# Reading an antibody interface on a Brevibacillus protein

The target is ABC-three component system middle component 6 from Brevibacillus, or possibly one domain of it. Its binding site is mostly helical, mixing nonpolar patches with polar and charged side chains. All structures and outcomes here are model predictions, not experimental results.

Target sequence: MKLTPNKHFNVQKSLLVKTTFLINILVSEPYVKFDELYRRYIAKDSGNDFKSFILALDLLFVLGKIRYFKDNDTIGLIINETK

Starting antibody Fv: VH: QVQLVQSGAEVKKPGSSVKVSCKASGYTFSDYLMHWVRQAPGQGLEWIGYIFPLFGVAEYNQKFKDKATITADESTNTAYMELSSLRSEDTAVYYCARLMAESNYWGQGTLVTVSS VL: DIQMTQSPSTLSASVGDRVTITCSASSSVSNVHWYQQKPGKAPKLLIYTTSNLASGVPARFSGSGSGTEFTLTISSLQPDDFATYYCHQMGGSPSTFGQGTKVEVK

Computed backbone of the complex, before any changes:
Amino acid sequence: MKLTPNKHFNVQKSLLVKTTFLINILVSEPYVKFDELYRRYIAKDSGNDFKSFILALDLLFVLGKIRYFKDNDTIGLIINETK
Amino acid sequence: QVQLVQSGAEVKKPGSSVKVSCKASGYTFSDYLMHWVRQAPGQGLEWIGYIFPLFGVAEYNQKFKDKATITADESTNTAYMELSSLRSEDTAVYYCARLMAESNYWGQGTLVTVSS
Amino acid sequence: DIQMTQSPSTLSASVGDRVTITCSASSSVSNVHWYQQKPGKAPKLLIYTTSNLASGVPARFSGSGSGTEFTLTISSLQPDDFATYYCHQMGGSPSTFGQGTKVEVK
């Protein structure tokens, strides 16, 4: 199921800002440890917490933007680009 | 295949504003961050900020937060950066760029000259 | 802000020389990217994620480092390599570039 923010999807703007920050980290580092990503996330803003981190990751997962690697507990960005 | 084409050079007076455009093609515009970077004459590169067009969310280098406004139009695959209250030190080449770890694409640059 | 300081700022070299450029970060960064820029042109990605060669970049370019210290090496300088080189970190906010290293003809 494909979701778009402007049609059938309504999320708080603050979640979109936080999720965009995670994308910015993940574009610069192909594989990031889950706990390291969280550590950077909470360091960005004192209002950031584990609930909003998980919601942001869930949004990226639903949008098909990230992959989780269970064996080494890492997150990576999925690049869907035609060559 | 991926192309970023920017608007042409501008000559502006101090106190005015300018809006630079960056038209993207060859990829799904909304799915990727678009960055803005400037380079003053004879100087290095300075990151201004980015936008994620899918969310319409922009983030700025604090230095430029009151100077730059970054927007995107998904219907035309075009990112914009508006610079306000221009001063002579804002004279620079301004680039849009899709920056990623293993690939990036840069616009050709837009020279903005601010002179009395 | 993470400050990226390159050394040297200018380097005079001859074709065939081994060239090494360093980039020091004011605090630890996960990775650095390296760009080449020629006058009047946009930067070109050379090395991504510290040590990975970008597509179409000659094998004479290599990168290494970790923590606060990173290097770009050109094993045998060619005429096309006279340019300015920048390191870049994207993991912090704001992302920051080094001040540049100009490699010029001796």

H: and L: mark the binder's heavy and light chains, each numbered sequentially; unprefixed residues are the target's. The baseline is the best design so far, and changes carry forward only where stated.

## CDR-H2 and its neighbours

Problem 1. This round puts isoleucine in place of H:Val57, which contacts Leu16, Val17 and Thr20, and histidine in place of H:Leu99, which grazes Val27. Is predicted binding worse?

Solution. No, it is about equivalent, so the baseline stands. Isoleucine keeps valine's contacts and reaches Lys13, while histidine still grazes Val27. Hydrogen bonds to Asn80 and Arg40 disappear elsewhere, perhaps offsetting any gain.

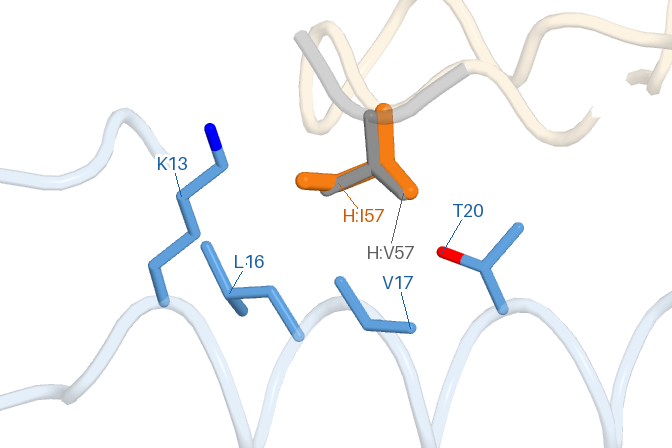
Isoleucine (orange) in place of H:Val57 (gray), with target residues Lys13, Leu16, Val17 and Thr20 (blue). Here and below, any dashes link polar atoms that lie close in one sampled model; some don't hold up in repeat predictions, and the text doesn't count them.

Problem 2. Glutamate replaces H:Tyr32, hydrogen-bonded to Asn80's backbone. Isoleucines replace H:Leu33, against Ile23 and Asn24, and H:Phe55, against Leu16, Thr19 and Leu63. Does modelled binding improve?

Solution. No, it is far worse, with no reliable pose. Losing two rings and reshaping the leucine may spoil the fit.

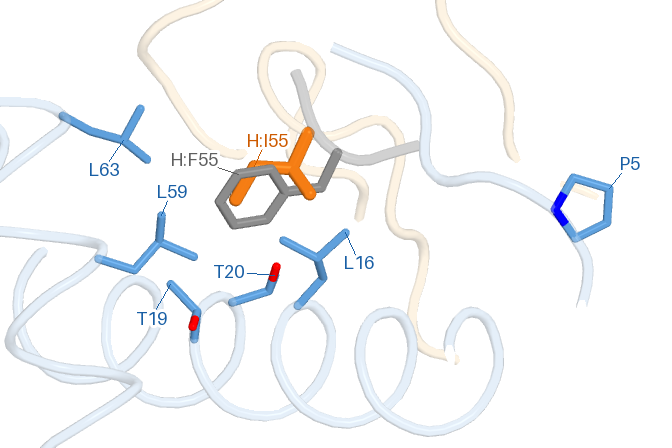
Isoleucine at H:55, near Leu16, Thr19 and Leu63.

Problem 3. Serine replaces H:Leu33, against Ile23 and Asn24, and phenylalanine replaces H:Val57, against Leu16, Val17 and Thr20. Is predicted affinity enhanced?

Solution. No, it is greatly diminished, and the binder's placement is uncertain. Serine may leave a gap, or phenylalanine may crowd the helix.

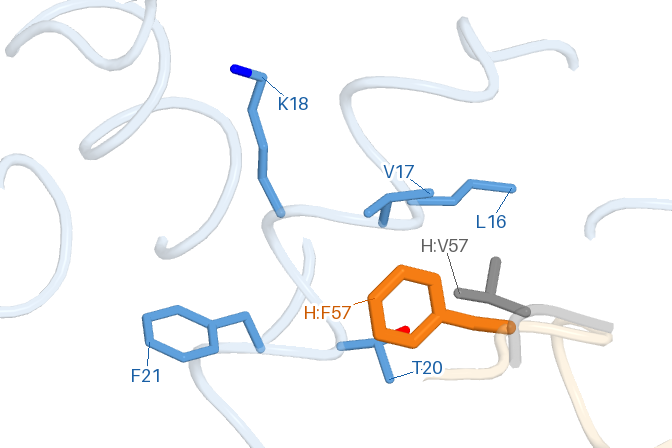
Phenylalanine at H:57, overlaid on the baseline pose near Leu16, Val17 and Thr20.

Problem 4. Valine replaces H:Tyr50, against Thr20 and Asn24; methionine replaces H:Phe55, on the Leu16 patch; and glutamate replaces L:Ser93, which brushes Lys44. What would you expect?

Solution. Expect much weaker binding, with no dependable pose. Removing two broad aromatic surfaces probably outweighs any attraction to Lys44.

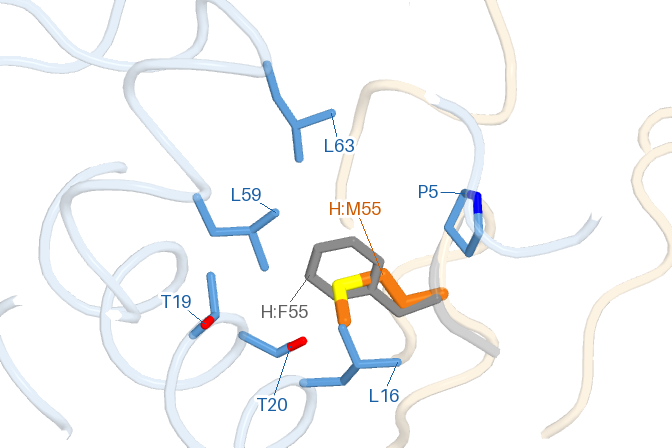
Methionine at H:55, overlaid on the baseline pose near Leu16 and Leu63.

## The CDR3 loops and central contacts

Problem 5. Glutamate replaces H:Met100, which rests on Ile79. Arginine replaces H:Tyr105 and tyrosine replaces L:Gly92, neither of which makes steady contact. Is predicted binding worse?

Solution. No, it is better, and all three changes enter the baseline. H:Glu100 meets Val27, L:Tyr92 lies against Arg40, and H:Arg105 makes no lasting contact. The salt bridge from H:Arg98 to Glu81 is lost. Aromatic rings pair well with arginine, a plausible benefit, but no change is isolated.

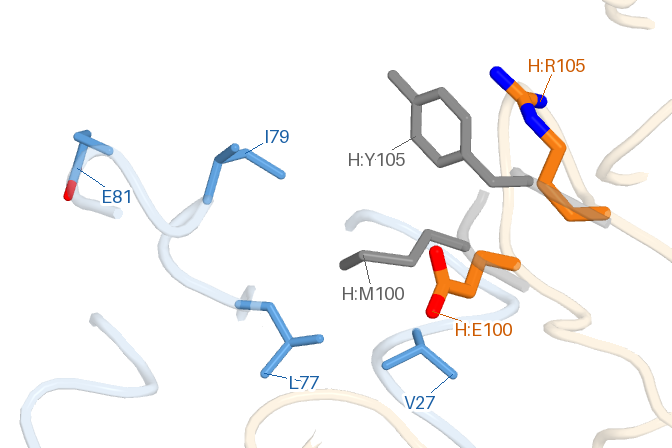
Glutamate at H:100 and arginine at H:105, with Val27, Ile79 and Glu81.

Problem 6. Arginine replaces H:Tyr50, against Thr20 and Asn24, and threonine replaces H:Phe52, against Thr20 and Ile23. Does modelled binding improve?

Solution. No, it is far worse, without a trustworthy pose. A flexible charged chain and a small polar one probably cannot cover Thr20 as the rings do.

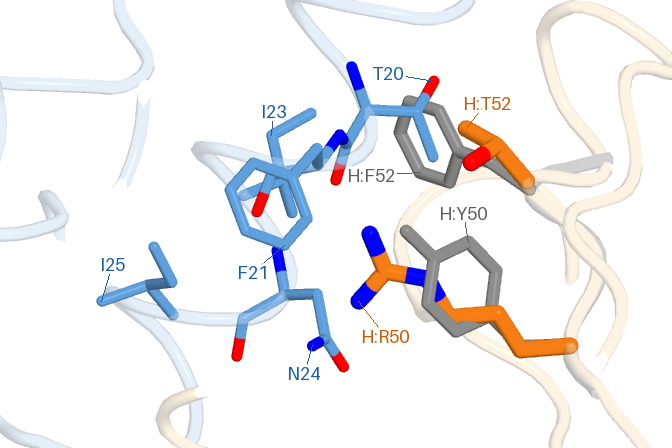
Arginine at H:50 and threonine at H:52, overlaid on the baseline pose near Thr20, Ile23 and Asn24.

Problem 7. Glutamates replace L:Thr49, which skims Ser28, Glu29 and Pro30, and L:Met90, which rests on Ser28. Is predicted affinity enhanced?

Solution. No, it falls sharply, and no clear pose emerges. The added negative charges may repel Glu29.

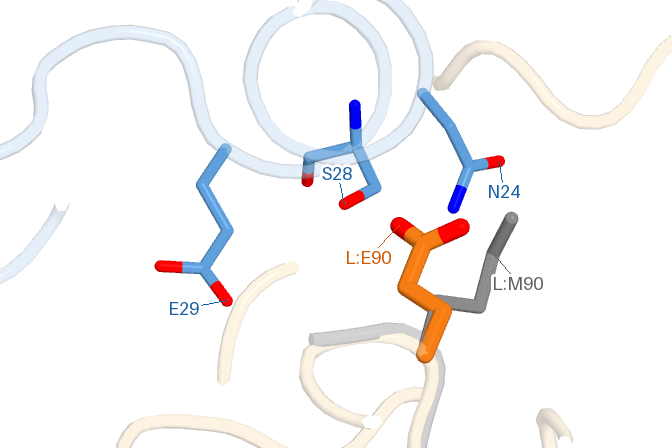
Glutamate at L:90, overlaid on the baseline pose near Ser28 and Glu29.

Problem 8. Isoleucine replaces H:Leu33, against Ile23 and Asn24; proline replaces H:Val57, beside Val17; and aspartate replaces L:Tyr92, against Arg40. What would you expect?

Solution. Expect far weaker binding, with placement unresolved. Proline may distort the loop, isoleucine branches differently from leucine, and aspartate gives up the ring's surface.

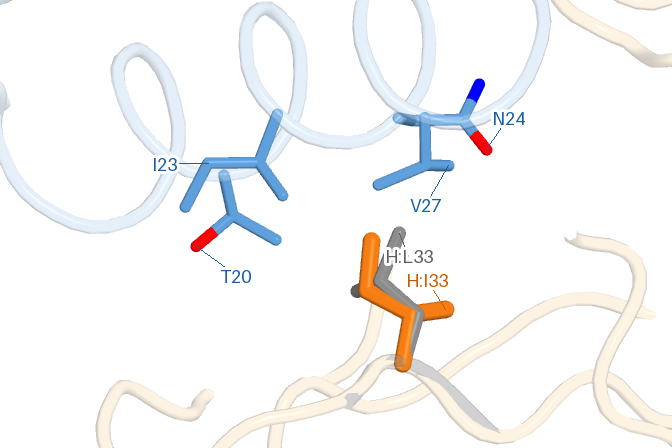
Isoleucine at H:33, overlaid on the baseline pose near Ile23 and Asn24.

Problem 9. Histidine replaces H:Thr28, which lacks steady contact, and glutamine replaces H:Phe55, against Leu16, Thr19 and Leu63. Is predicted binding worse?

Solution. Yes, much worse, with no reliable pose. Glutamine is the likelier cause, since a polar amide suits a leucine patch poorly.

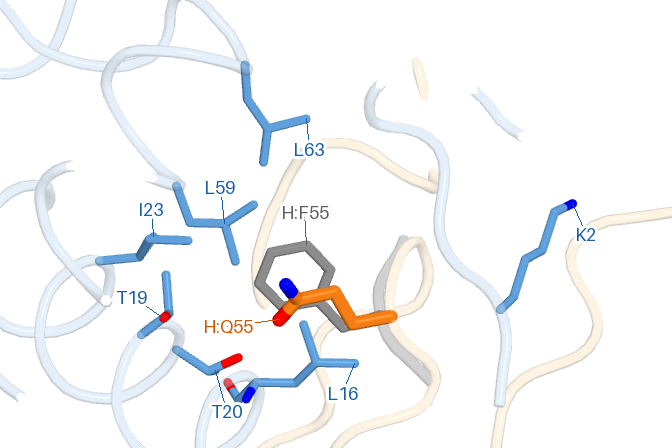
Glutamine at H:55, overlaid on the baseline pose near Leu16, Thr19 and Leu63.

## The helical face and its polar rim

Problem 10. Tyrosine replaces H:Phe52, against Thr20 and Ile23. Glutamine replaces H:Glu59, which contacts Val17 and forms a salt bridge with Lys44. Does modelled binding improve?

Solution. No, it is far worse. Tyrosine keeps the ring's contacts and L:Ser30 gains a hydrogen bond to Glu29, but glutamine only brushes Val17 and Lys44. The lost charge pair is the likely cost.

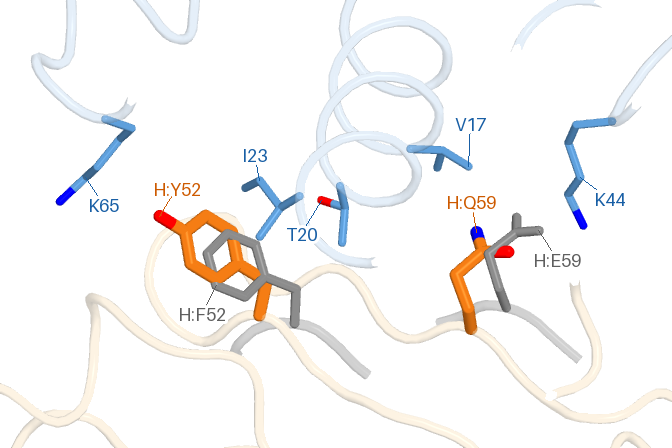
Tyrosine at H:52 and glutamine at H:59, with Val17, Thr20, Ile23 and Lys44.

Problem 11. Glutamate replaces H:Tyr32, now just grazing Asn80, and glutamine replaces L:Gly91, lightly touching Phe21, Ile25, Glu29 and Arg40. Is predicted affinity enhanced?

Solution. No, it drops steeply, and the pose is uncertain. Glycine's position may lack room for a side chain, though glutamate at H:32 also features in round 2's decline.

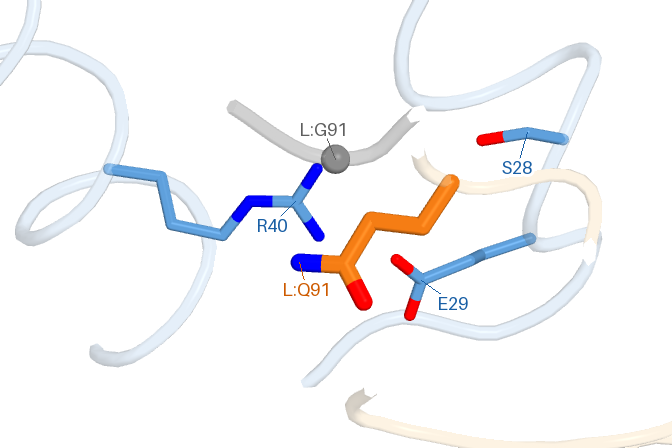
Glutamine at L:91, near Ser28, Glu29 and Arg40.

Problem 12. Threonine replaces H:Phe52, against Thr20 and Ile23, and phenylalanine replaces L:Tyr92, against Arg40. What would you expect?

Solution. Expect much weaker binding, without a dependable pose. L:92 keeps a ring, so suspicion falls on the smaller side chain at H:52, as in round 6.

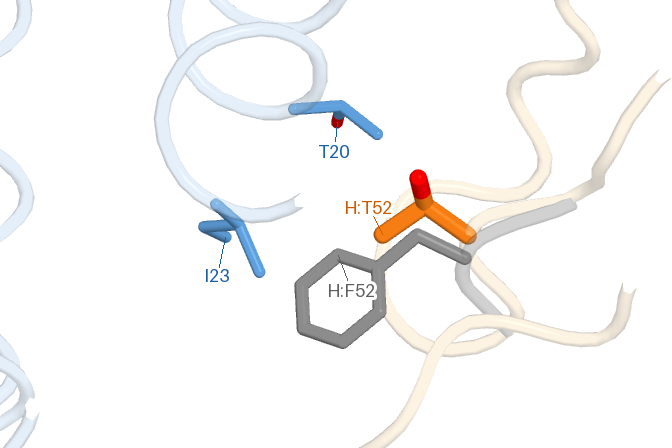
Threonine at H:52, overlaid on the baseline pose near Thr20 and Ile23.

Problem 13. Valine replaces H:Glu100, against Val27. Glutamate replaces H:Leu54 and lysine replaces H:Glu102, neither of which contacts the target steadily. Is predicted binding worse?

Solution. No, it is comparable, and the baseline stays. H:Glu54 forms a salt bridge with Lys65, valine keeps the Val27 contact, and lysine finds no steady partner. Other residues gain contacts with Ile23, Asn24 and Ile79. These additions do not explain the flat result.

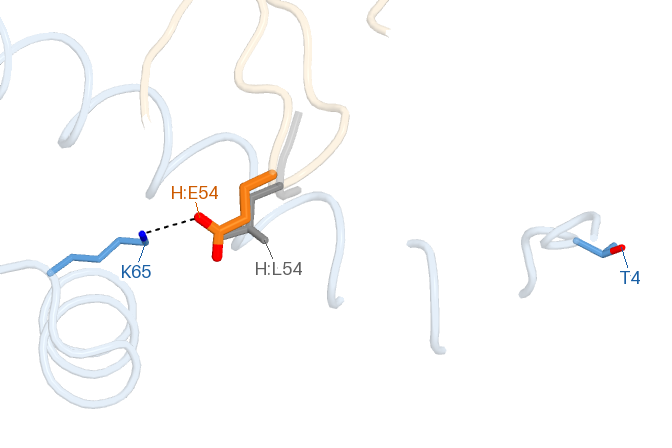
Glutamate at H:54, near Thr4 and Lys65.

Problem 14. Glutamate replaces H:Asp31, which pairs with Lys65 and hydrogen-bonds to Asn80. Lysine replaces H:Leu33, against Ile23 and Asn24, and valine replaces H:Leu54, which lacks steady contact. Does modelled binding improve?

Solution. No, it is far worse, with no clear pose. Burying a charge beside Ile23 is probably costly, and the longer acid may also misalign.

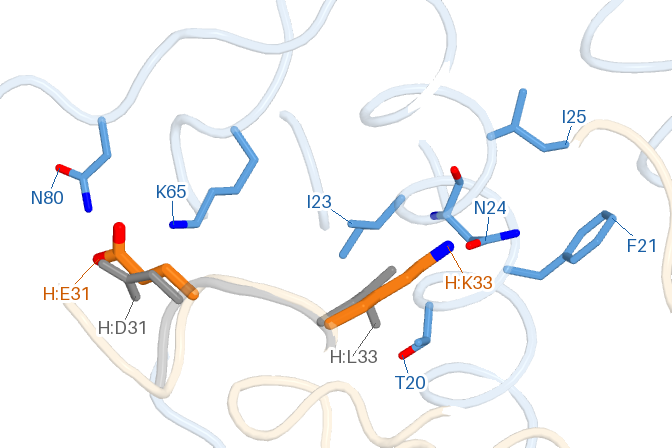
Lysine at H:33 and glutamate at H:31, overlaid on the baseline pose near Ile23, Asn24, Lys65 and Asn80.

Problem 15. Histidine replaces H:Tyr32, which grazes Asn80, and tyrosine replaces H:Phe52, against Thr20 and Ile23. Is predicted affinity enhanced?

Solution. Yes, and both changes join the baseline. Tyrosine keeps its predecessor's contacts, while histidine makes no steady ones. H:His35 gains a hydrogen bond to Asn24, H:Glu102 meets Ile79, and L:Tyr48 meets Pro30, suggesting a subtle reseating. With tyrosine tolerated here, round 10's loss more likely comes from replacing H:Glu59.

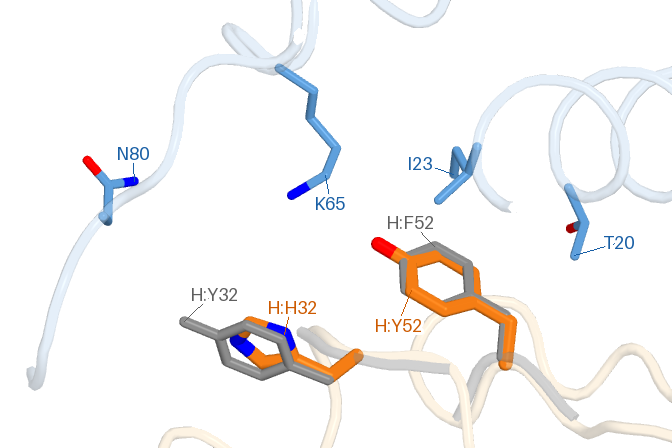
Tyrosine at H:52 and histidine at H:32, with Thr20, Ile23, Lys65 and Asn80.

## Around Val27 and Pro30

Problem 16. Glutamate replaces H:Phe55, on the Leu16 patch. Isoleucine replaces H:Ala101, which contacts Ser28 and Pro30 and shares a backbone hydrogen bond with Val27. What would you expect?

Solution. Expect far weaker binding, with placement unresolved. A charge suits the leucines poorly, and extra bulk may force the paired backbones apart.

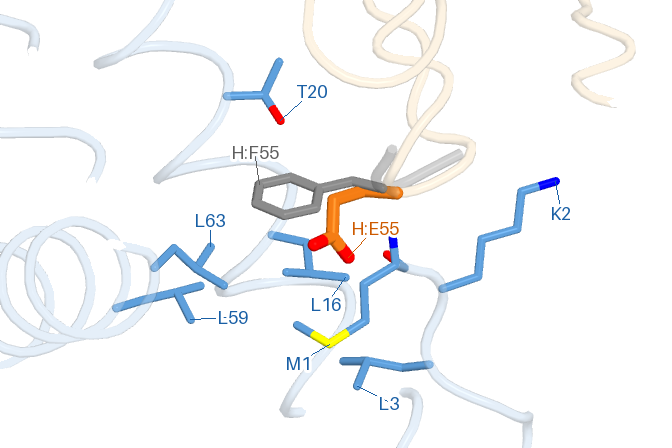
Glutamate at H:55, overlaid on the baseline pose near Leu16, Leu59 and Leu63.

Problem 17. Arginine replaces H:Glu102, against Ile79. Glutamine replaces L:Thr49, which contacts Glu29 and hydrogen-bonds to Ser28's backbone. Is predicted binding worse?

Solution. No, it is better, and both changes are kept. Arginine still rests on Ile79. Glutamine retains the Glu29 contact and bonds to Tyr31's backbone instead. Its longer, neutral side chain may suit this acidic neighbourhood, though either change could be responsible.

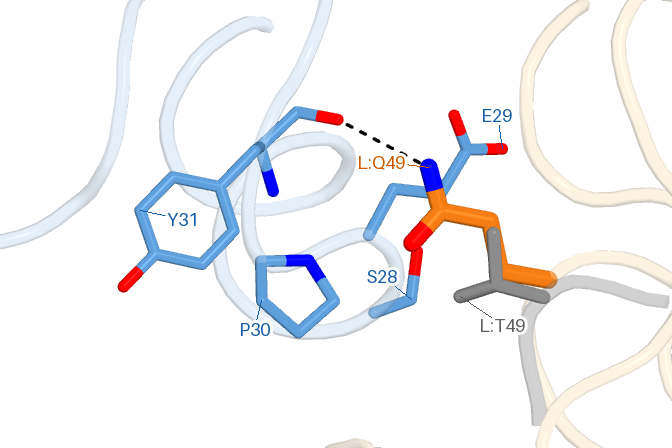
Glutamine at L:49, near Ser28, Glu29, Pro30 and Tyr31.

## What the target wants

The best design combines the changes from rounds 5, 15 and 17. It is predicted to bind far better than the start, with a confidently modelled interface.

Final Fv: VH: QVQLVQSGAEVKKPGSSVKVSCKASGYTFSDHLMHWVRQAPGQGLEWIGYIYPLFGVAEYNQKFKDKATITADESTNTAYMELSSLRSEDTAVYYCARLEARSNRWGQGTLVTVSS VL: DIQMTQSPSTLSASVGDRVTITCSASSSVSNVHWYQQKPGKAPKLLIYQTSNLASGVPARFSGSGSGTEFTLTISSLQPDDFATYYCHQMGYSPSTFGQGTKVEVK

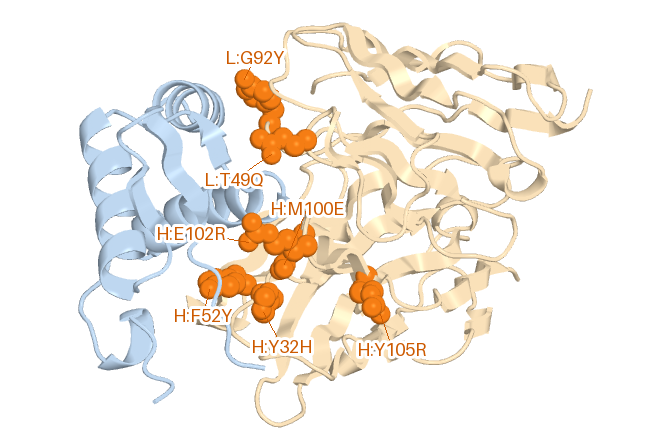
The final complex, with the target pale blue, the binder pale orange and side chains differing from the start as orange spheres.

The predictions favor close nonpolar packing along the helix from Leu16 to Asn24: tyrosine at H:50, tyrosine or phenylalanine at H:52, phenylalanine at H:55, leucine at H:33, and valine or isoleucine at H:57. Around this core, they favor acids at H:31 and H:59 facing Lys65 and Lys44, tyrosine at L:92 against Arg40, and neutral glutamine at L:49 beside Glu29. H:100 and H:102 appear more permissive.

They disfavor shrinking the core rings, charging the nonpolar contacts, adding acids near Glu29, and enlarging H:Ala101 or L:Gly91. Because every round combines changes, these preferences remain inferences.